User: Which surface does this 77-residue minibinder cover on its target, a single-stranded DNA binding protein from leotiomyceta?

Target: MSSFMLRRALRTSAPIARTFSTSSPRSSFAKMTIVGRLADSPELQATSTGQEVLKYAVGTSSGRGESQKTNWFKVASFLPEGPQREFITSLDKGTLVYVEGEASYSKYSDKDGKEMQSLNLIQTKFEVLSPRKPAQ

Starting binder: QPPTEAQRREAYRFIRLLRIIRSELMKEHPDKQLLAALFEAGPDNRESFRKKGNAALAARYIREFERIADLFEAQNQ

The two are predicted to dock like this:
Amino acid sequence: MSSFMLRRALRTSAPIARTFSTSSPRSSFAKMTIVGRLADSPELQATSTGQEVLKYAVGTSSGRGESQKTNWFKVASFLPEGPQREFITSLDKGTLVYVEGEASYSKYSDKDGKEMQSLNLIQTKFEVLSPRKPAQ
Amino acid sequence: QPPTEAQRREAYRFIRLLRIIRSELMKEHPDKQLLAALFEAGPDNRESFRKKGNAALAARYIREFERIADLFEAQNQ
């Protein structure tokens, strides 16, 4: 009757370790984990197609003294309208956050029209590690 | 008495943090800097979480957090 049902049964009887791992079936990907502080409140923007995207940057510090460096990582979140997106949008500059994301390069043009690339994360997990005290 | 929305949100955040901690501890080479940051973010709101969230859920996950923290400290001696 259904070749779909038979093929599904054959896949589930194949090596259990692969289905057990719950890992992505893709053979290549880039994932990044960042713990750092928000550069500013996340900003809700619209793409050219009208899709909403929440954009923010997370800063990490490395080194000491004169060699201290802050790295800024741009993150895009495609969470739909709802309580989670509203919560993230409400966060203040300096909030300590945990972000997991898929890393990619975004293309843009400079003033001379030359194509450039920047590293971006597409958010897959977001957590507040140290809530910022409300401004008084 | 039912928990407030803020208490429920904090309880679920705590559960998600515990899952991240467990996942990291199960790696061959857990990242000590990440674990330290996650433990610092633990139930700092523990009193509110215990008293005004889902009490049974909160107690179970606070005990689990404490168990994982003890394992982390034992590994870092």

Model: The site spans target strand residues V35, Y98, K125, E127 and V128, and the loop from L129 to A135. The starting binder has no reliable placement. Every structure and outcome here comes from a computational prediction, not from an assay.

User: Tell me whether L17M in helix 1, with L38I and A41W in helix 2, leaves predicted binding better or worse than at the start.

Model: Worse, by prediction. This variant has no reliable placement either, so contacts cannot explain the decline.

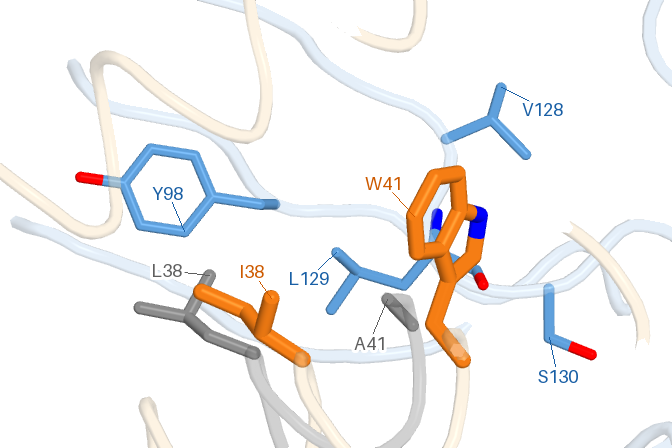
A41W and L38I, with old side chains gray, new ones orange, and target Y98, V128, L129 and S130 blue. The close-ups each come from a single predicted structure, whose polar contacts are dashed; the text goes by what most predictions agree on, which may be fewer bonds.

User: What is your best estimate for R13Y and R16H in helix 1: do they strengthen, weaken or preserve binding?

Model: They weaken it, by this estimate. Two positive charges go, but neither the old nor the new residues have identifiable partners.

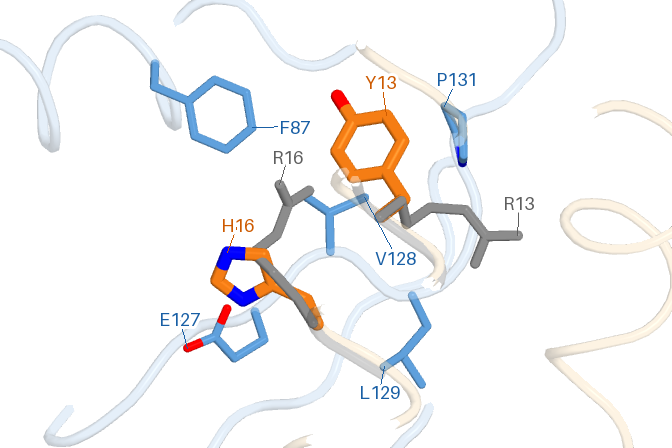
R13Y and R16H, overlaid in the new pose, with target F87, E127, V128, L129 and P131.

User: So if I introduce R13M, I20K and A41M, does binding go down?

Model: Yes, predicted binding drops. The pose remains uncertain, leaving the cause open, and the starting design is still the current lead.

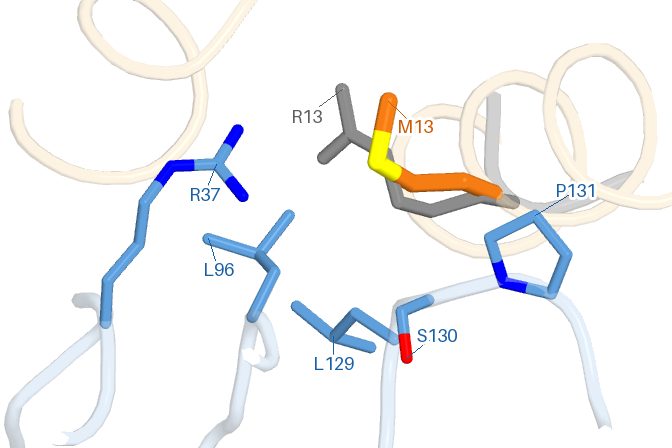
R13M, overlaid in the new pose, with target R37, L96 and L129 to P131.

User: Would I20L in helix 1 and I68L in helix 3 make the binder better?

Model: Probably, yes, and by a large predicted margin. A defined pose emerges, with binder L20 against target Y98 and E127, while L68 makes no lasting contact. Leucine may fit that surface better, and it generally favors helices more than isoleucine does, so either substitution could contribute. Both are carried forward.

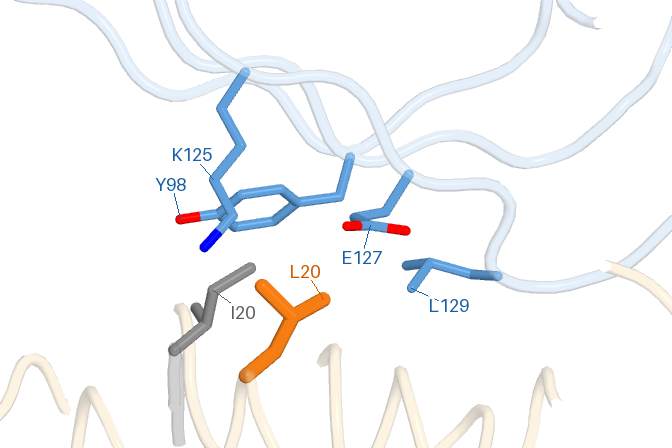
I20L with target Y98, K125, E127 and L129.

User: In helix 1, A6 grazes target F87 and L20 rests on target Y98 and E127. Would one anticipate weaker predicted binding from an A6V, L20Y variant?

Model: Yes, far weaker binding is predicted. The binder no longer settles into a clear position. Tyrosine may fit poorly where leucine sits, though A6V could share the blame.

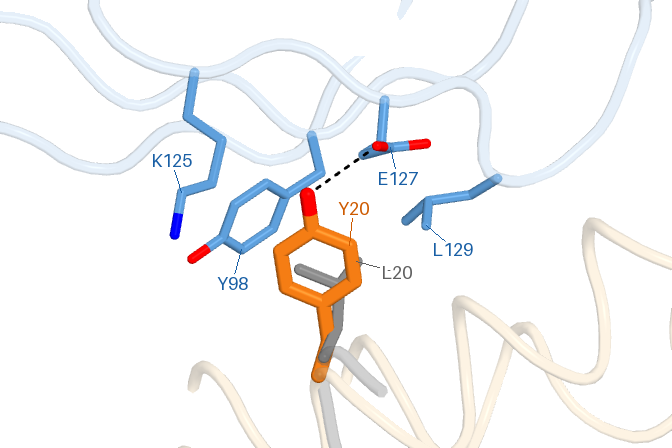
L20Y with target Y98, K125, E127 and L129.

User: Neither A11 in helix 1 nor F39 in helix 2 consistently touches the target. Tell me whether A11V with F39I is better or worse than the current lead.

Model: Far worse, in the prediction, and the placement becomes unreliable. Interface contacts do not explain why this pair does badly in this background.

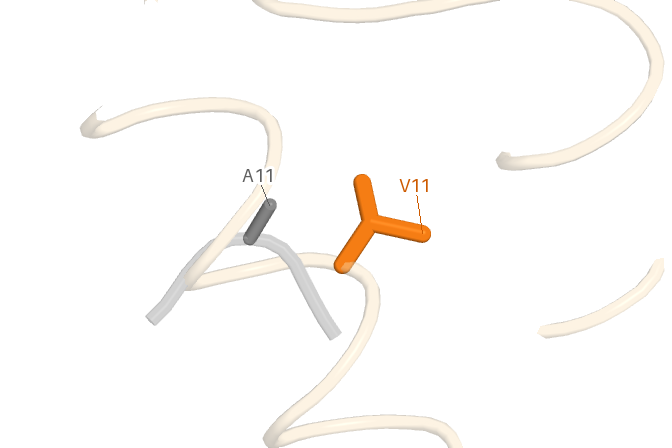
A11V, with no target residue close enough to draw.

User: E10 in helix 1 has no regular target partner, while L20 has target Y98 and E127. Could you estimate whether E10L with L20D strengthens, weakens or preserves binding?

Model: Weakens it greatly, by this estimate, with no dependable pose. Aspartate plausibly sacrifices nonpolar packing and is repelled by target E127, although E10L may matter too.

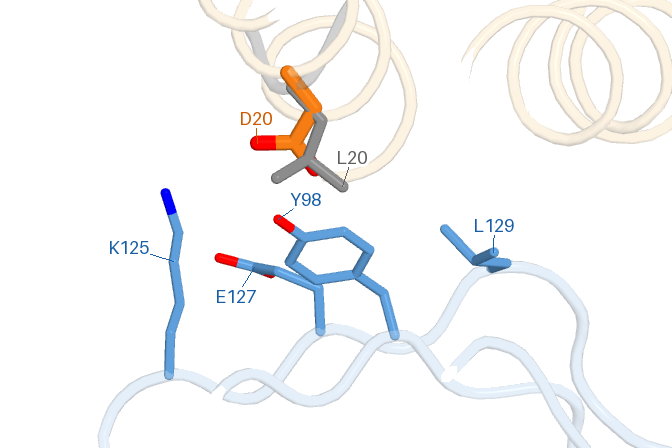
L20D, overlaid in the earlier pose, with target Y98, K125, E127 and L129.

User: Binder A11, P43 in helix 2 and loop residue N54 all lack stable target contacts. If I introduce A11V, P43R and N54M, does binding go down?

Model: No, predicted binding goes up, and all three join the current lead. None gains a stable contact. The pose shifts, taking binder E5 off target P83 and binder R9 off target F87. Removing a proline might steady helix 2, but the contacts do not account for the gain.

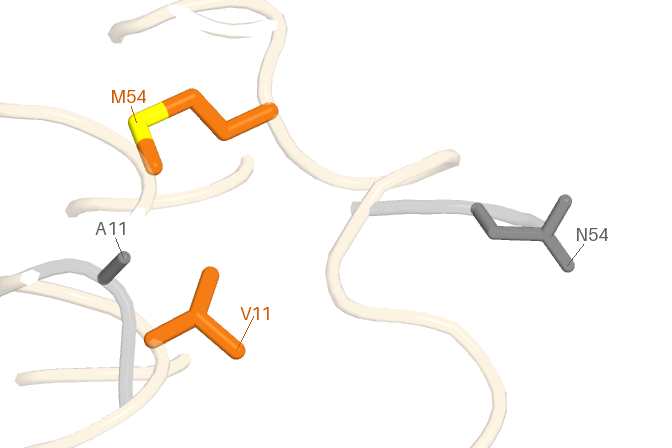
A11V and N54M, with no target residue within drawing distance.

User: Now A6 is free of the target, E10 brushes target R132, and L20 still meets target Y98 and E127. Would A6M, E10Q and L20P make the binder better?

Model: Probably not; it looks far worse. In a shifted pose, M6 and Q10 have no firm partners and P20 keeps only target Y98, although binder L34 picks up target T33. Proline may distort helix 1.

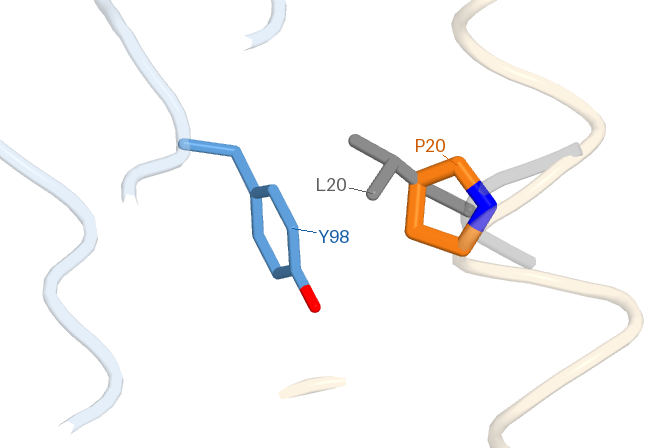
L20P, overlaid in the new pose, with target Y98.

User: Binder R16 lies against target E127 in a salt bridge, and A41 sits on target L129. Is the R16N, A41I variant predicted to bind less well?

Model: Yes, much weaker binding is expected, with no clear placement. Asparagine cannot form the salt bridge, and isoleucine may crowd a close approach to the target. Their shares cannot be separated.

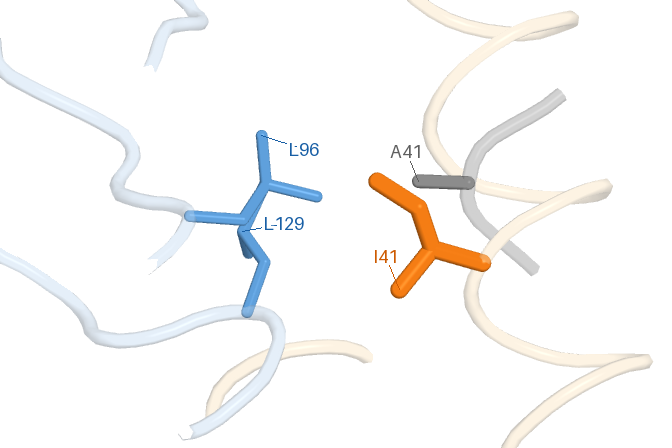
A41I with target L96 and L129.

User: L17 skims target L129, while helix 2 residues L34 and D44 meet target Y98 and P131, respectively. Tell me whether L17F, L34Y and D44R leave predicted binding better or worse.

Model: Far worse, as modelled, and the pose becomes uncertain. All three side chains grow and one reverses its charge, so crowding or altered electrostatics could be responsible.

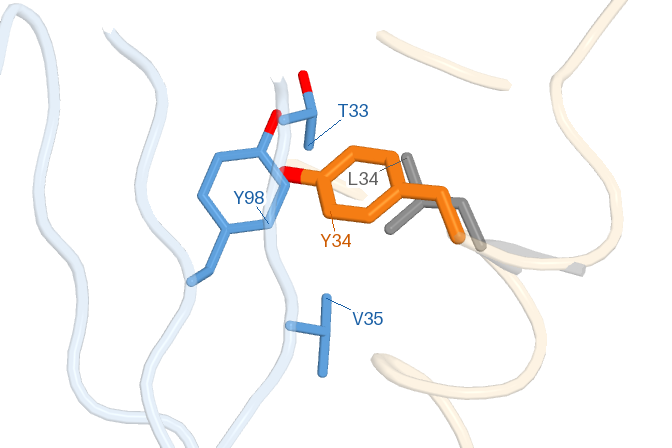
L34Y, overlaid in the earlier pose, with target T33, V35 and Y98.

User: In helix 2, R43 has no consistent target contact, while N45 hydrogen bonds to the backbone of target L129 and touches P131. What is your best estimate for R43K with N45L?

Model: Binding weakens sharply, by this estimate. Neither new residue holds a target contact. Since R43K is conservative, the likelier cause is that leucine loses asparagine's hydrogen bond and packing without replacing them.

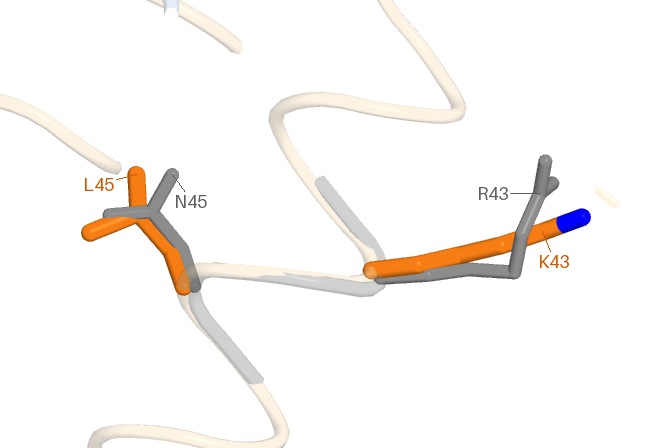
N45L and R43K, overlaid in the new pose, with no target residue near enough to draw.

User: Binder R16 pairs with target E127, L34 meets target Y98, and D44 meets target P131. So if I introduce R16K, L34D and D44A, does binding go down?

Model: Yes, it drops steeply in the prediction, leaving no trustworthy pose. Lysine keeps the charge but has less reach, aspartate is a poor partner for an aromatic face, and alanine offers less surface. Any of these may contribute.

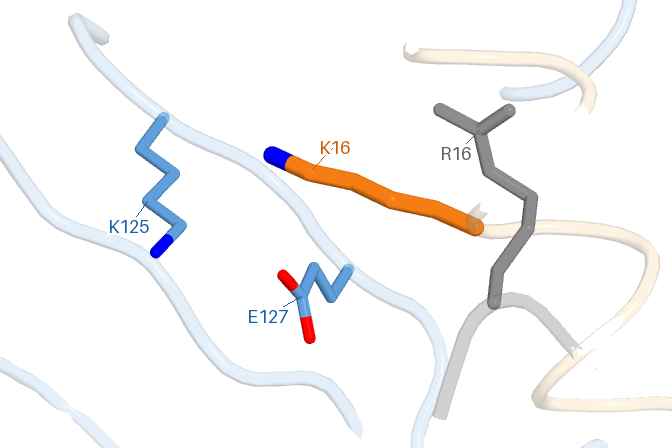
R16K with target K125 and E127.

User: R9 in helix 1 is near the similarly charged target R132. L17 grazes target L129, and A41 rests on it. Would R9V, L17F and A41Y improve the binder?

Model: Probably not; it looks much worse. V9 brushes target F87, F17 lies against target L129, and Y41 reaches target L96 and L129. These contacts do not explain the loss, though two new rings may be awkward to accommodate.

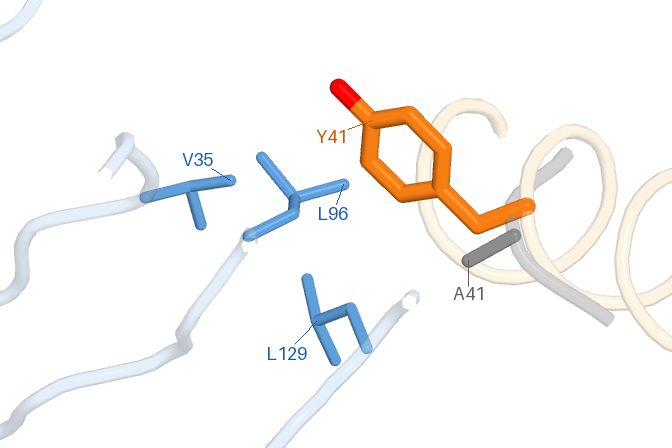
A41Y, overlaid in the new pose, with target V35, L96 and L129.

User: K52 in helix 2 hydrogen bonds to the backbone of target R132, while binder F39 and A69, in helix 3, lack steady contacts. Is weaker binding predicted with F39I, K52Y and A69L?

Model: No; better binding is expected. Y52 lies along target K133 and P134, while I39 and L69 stay out of contact. The pose shifts, bringing binder A6 onto target P134 and A135, and binder M54 onto P134. Aromatic rings pack well against proline, making Y52 a plausible contributor, though it is not tested alone. All three substitutions enter the current lead.

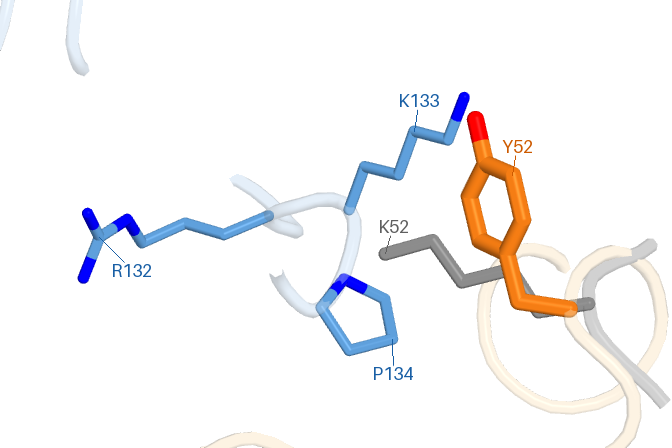
K52Y with target R132, K133 and P134.

User: R16 bridges to target E127, S48 in helix 2 touches target P131, and Y52 covers target K133 and P134. Tell me whether R16L, S48P and Y52E leave modelled binding better or worse.

Model: Far worse, by prediction. The binder moves: L16 meets target Y98, E127 and L129, and L20 adds target V35 and L129. But P48 and E52 disengage, A6 leaves target P134 and A135, and R13 stops packing against target V128. The added nonpolar contact apparently cannot offset losing the salt bridge and the hold on the loop.

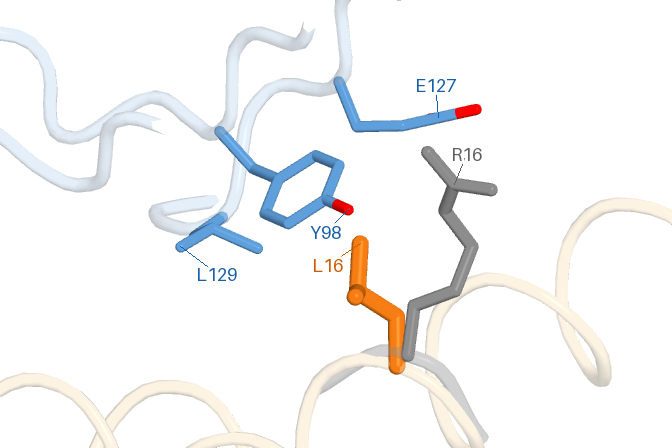
R16L, overlaid in the new pose, with target Y98, E127 and L129.

User: R13 touches target V128 and hydrogen bonds to its backbone and that of S130. L20 meets target Y98 and E127, and N45 holds target L129 and P131. Do you estimate that R13E, L20W and N45W strengthen, weaken or preserve binding?

Model: They roughly preserve it, by this estimate, so the current lead stays. In a shifted pose, W20 keeps leucine's partners, W45 spreads over target V128 to P131, and E10 hydrogen bonds to the backbone of target R132. Meanwhile, E13 nears target E127 and R9 nears target R132, both like-charge pairs, and R16 loses its packing against E127. Gains and losses may cancel.

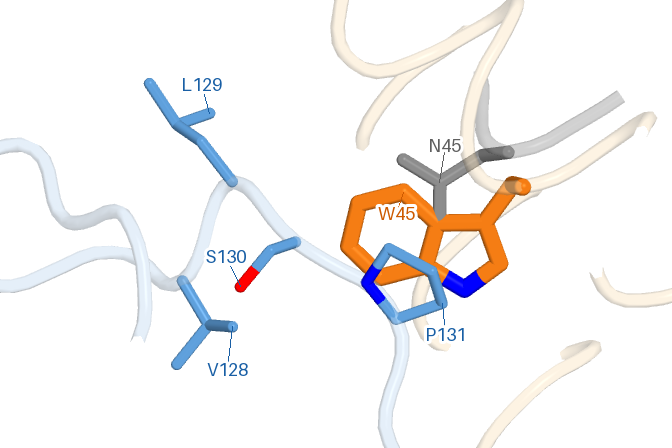
N45W with target V128, L129, S130 and P131.

User: With L20 on target Y98 and E127, and N45 on target L129 and P131, does binding go down if I introduce L20E and N45L?

Model: Yes, computed binding drops a long way, and no convincing pose remains. Glutamate probably repels target E127, while leucine's side chain cannot hydrogen bond to the target backbone.

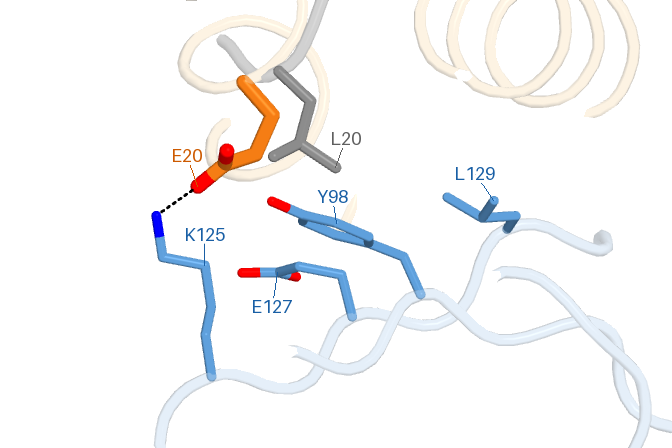
L20E with target Y98, K125, E127 and L129.

User: Which design is best overall?

Model: The one carrying A11V, I20L, F39I, P43R, K52Y, N54M, I68L and A69L. It is predicted to bind far better than the start, with a confidently modelled interface.

Final binder: QPPTEAQRREVYRFIRLLRLIRSELMKEHPDKQLLAALIEAGRDNRESFRKYGMAALAARYIREFERLLDLFEAQNQ

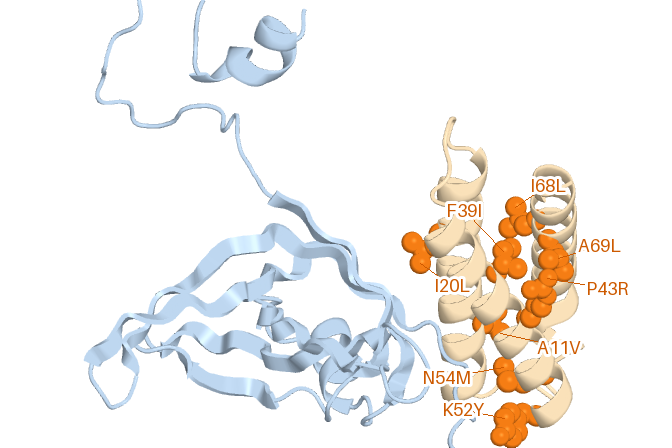
The final complex, with the target pale blue, the binder pale orange, and side chains that differ from the start as orange spheres.

User: What does this target want from a binder?

Model: The predictions favor two helices covering both the strands and the adjoining loop. Leucines at binder positions 20 and 34 meet target Y98, while binder L38 and a small A41 meet target L129. Binder R16 and E10 supply opposite charges for target E127 and R132, respectively, and binder R13 and N45 hydrogen bond to the target backbone. Farther along, binder D44 and S48 touch target P131, and aromatic Y52 joins binder A6, Q7 and M54 around target P134.

They disfavor variants with an acid or proline at binder position 20, leucine at 45, or larger residues at 41. Size alone is no rule: the variant with tyrosine at 20 fares badly, yet tryptophans at 20 and 45 are tolerated alongside R13E. Because every variant combines substitutions, these preferences are inferences, and background matters: A11V and F39I do poorly as a pair in one design, yet both belong to the best.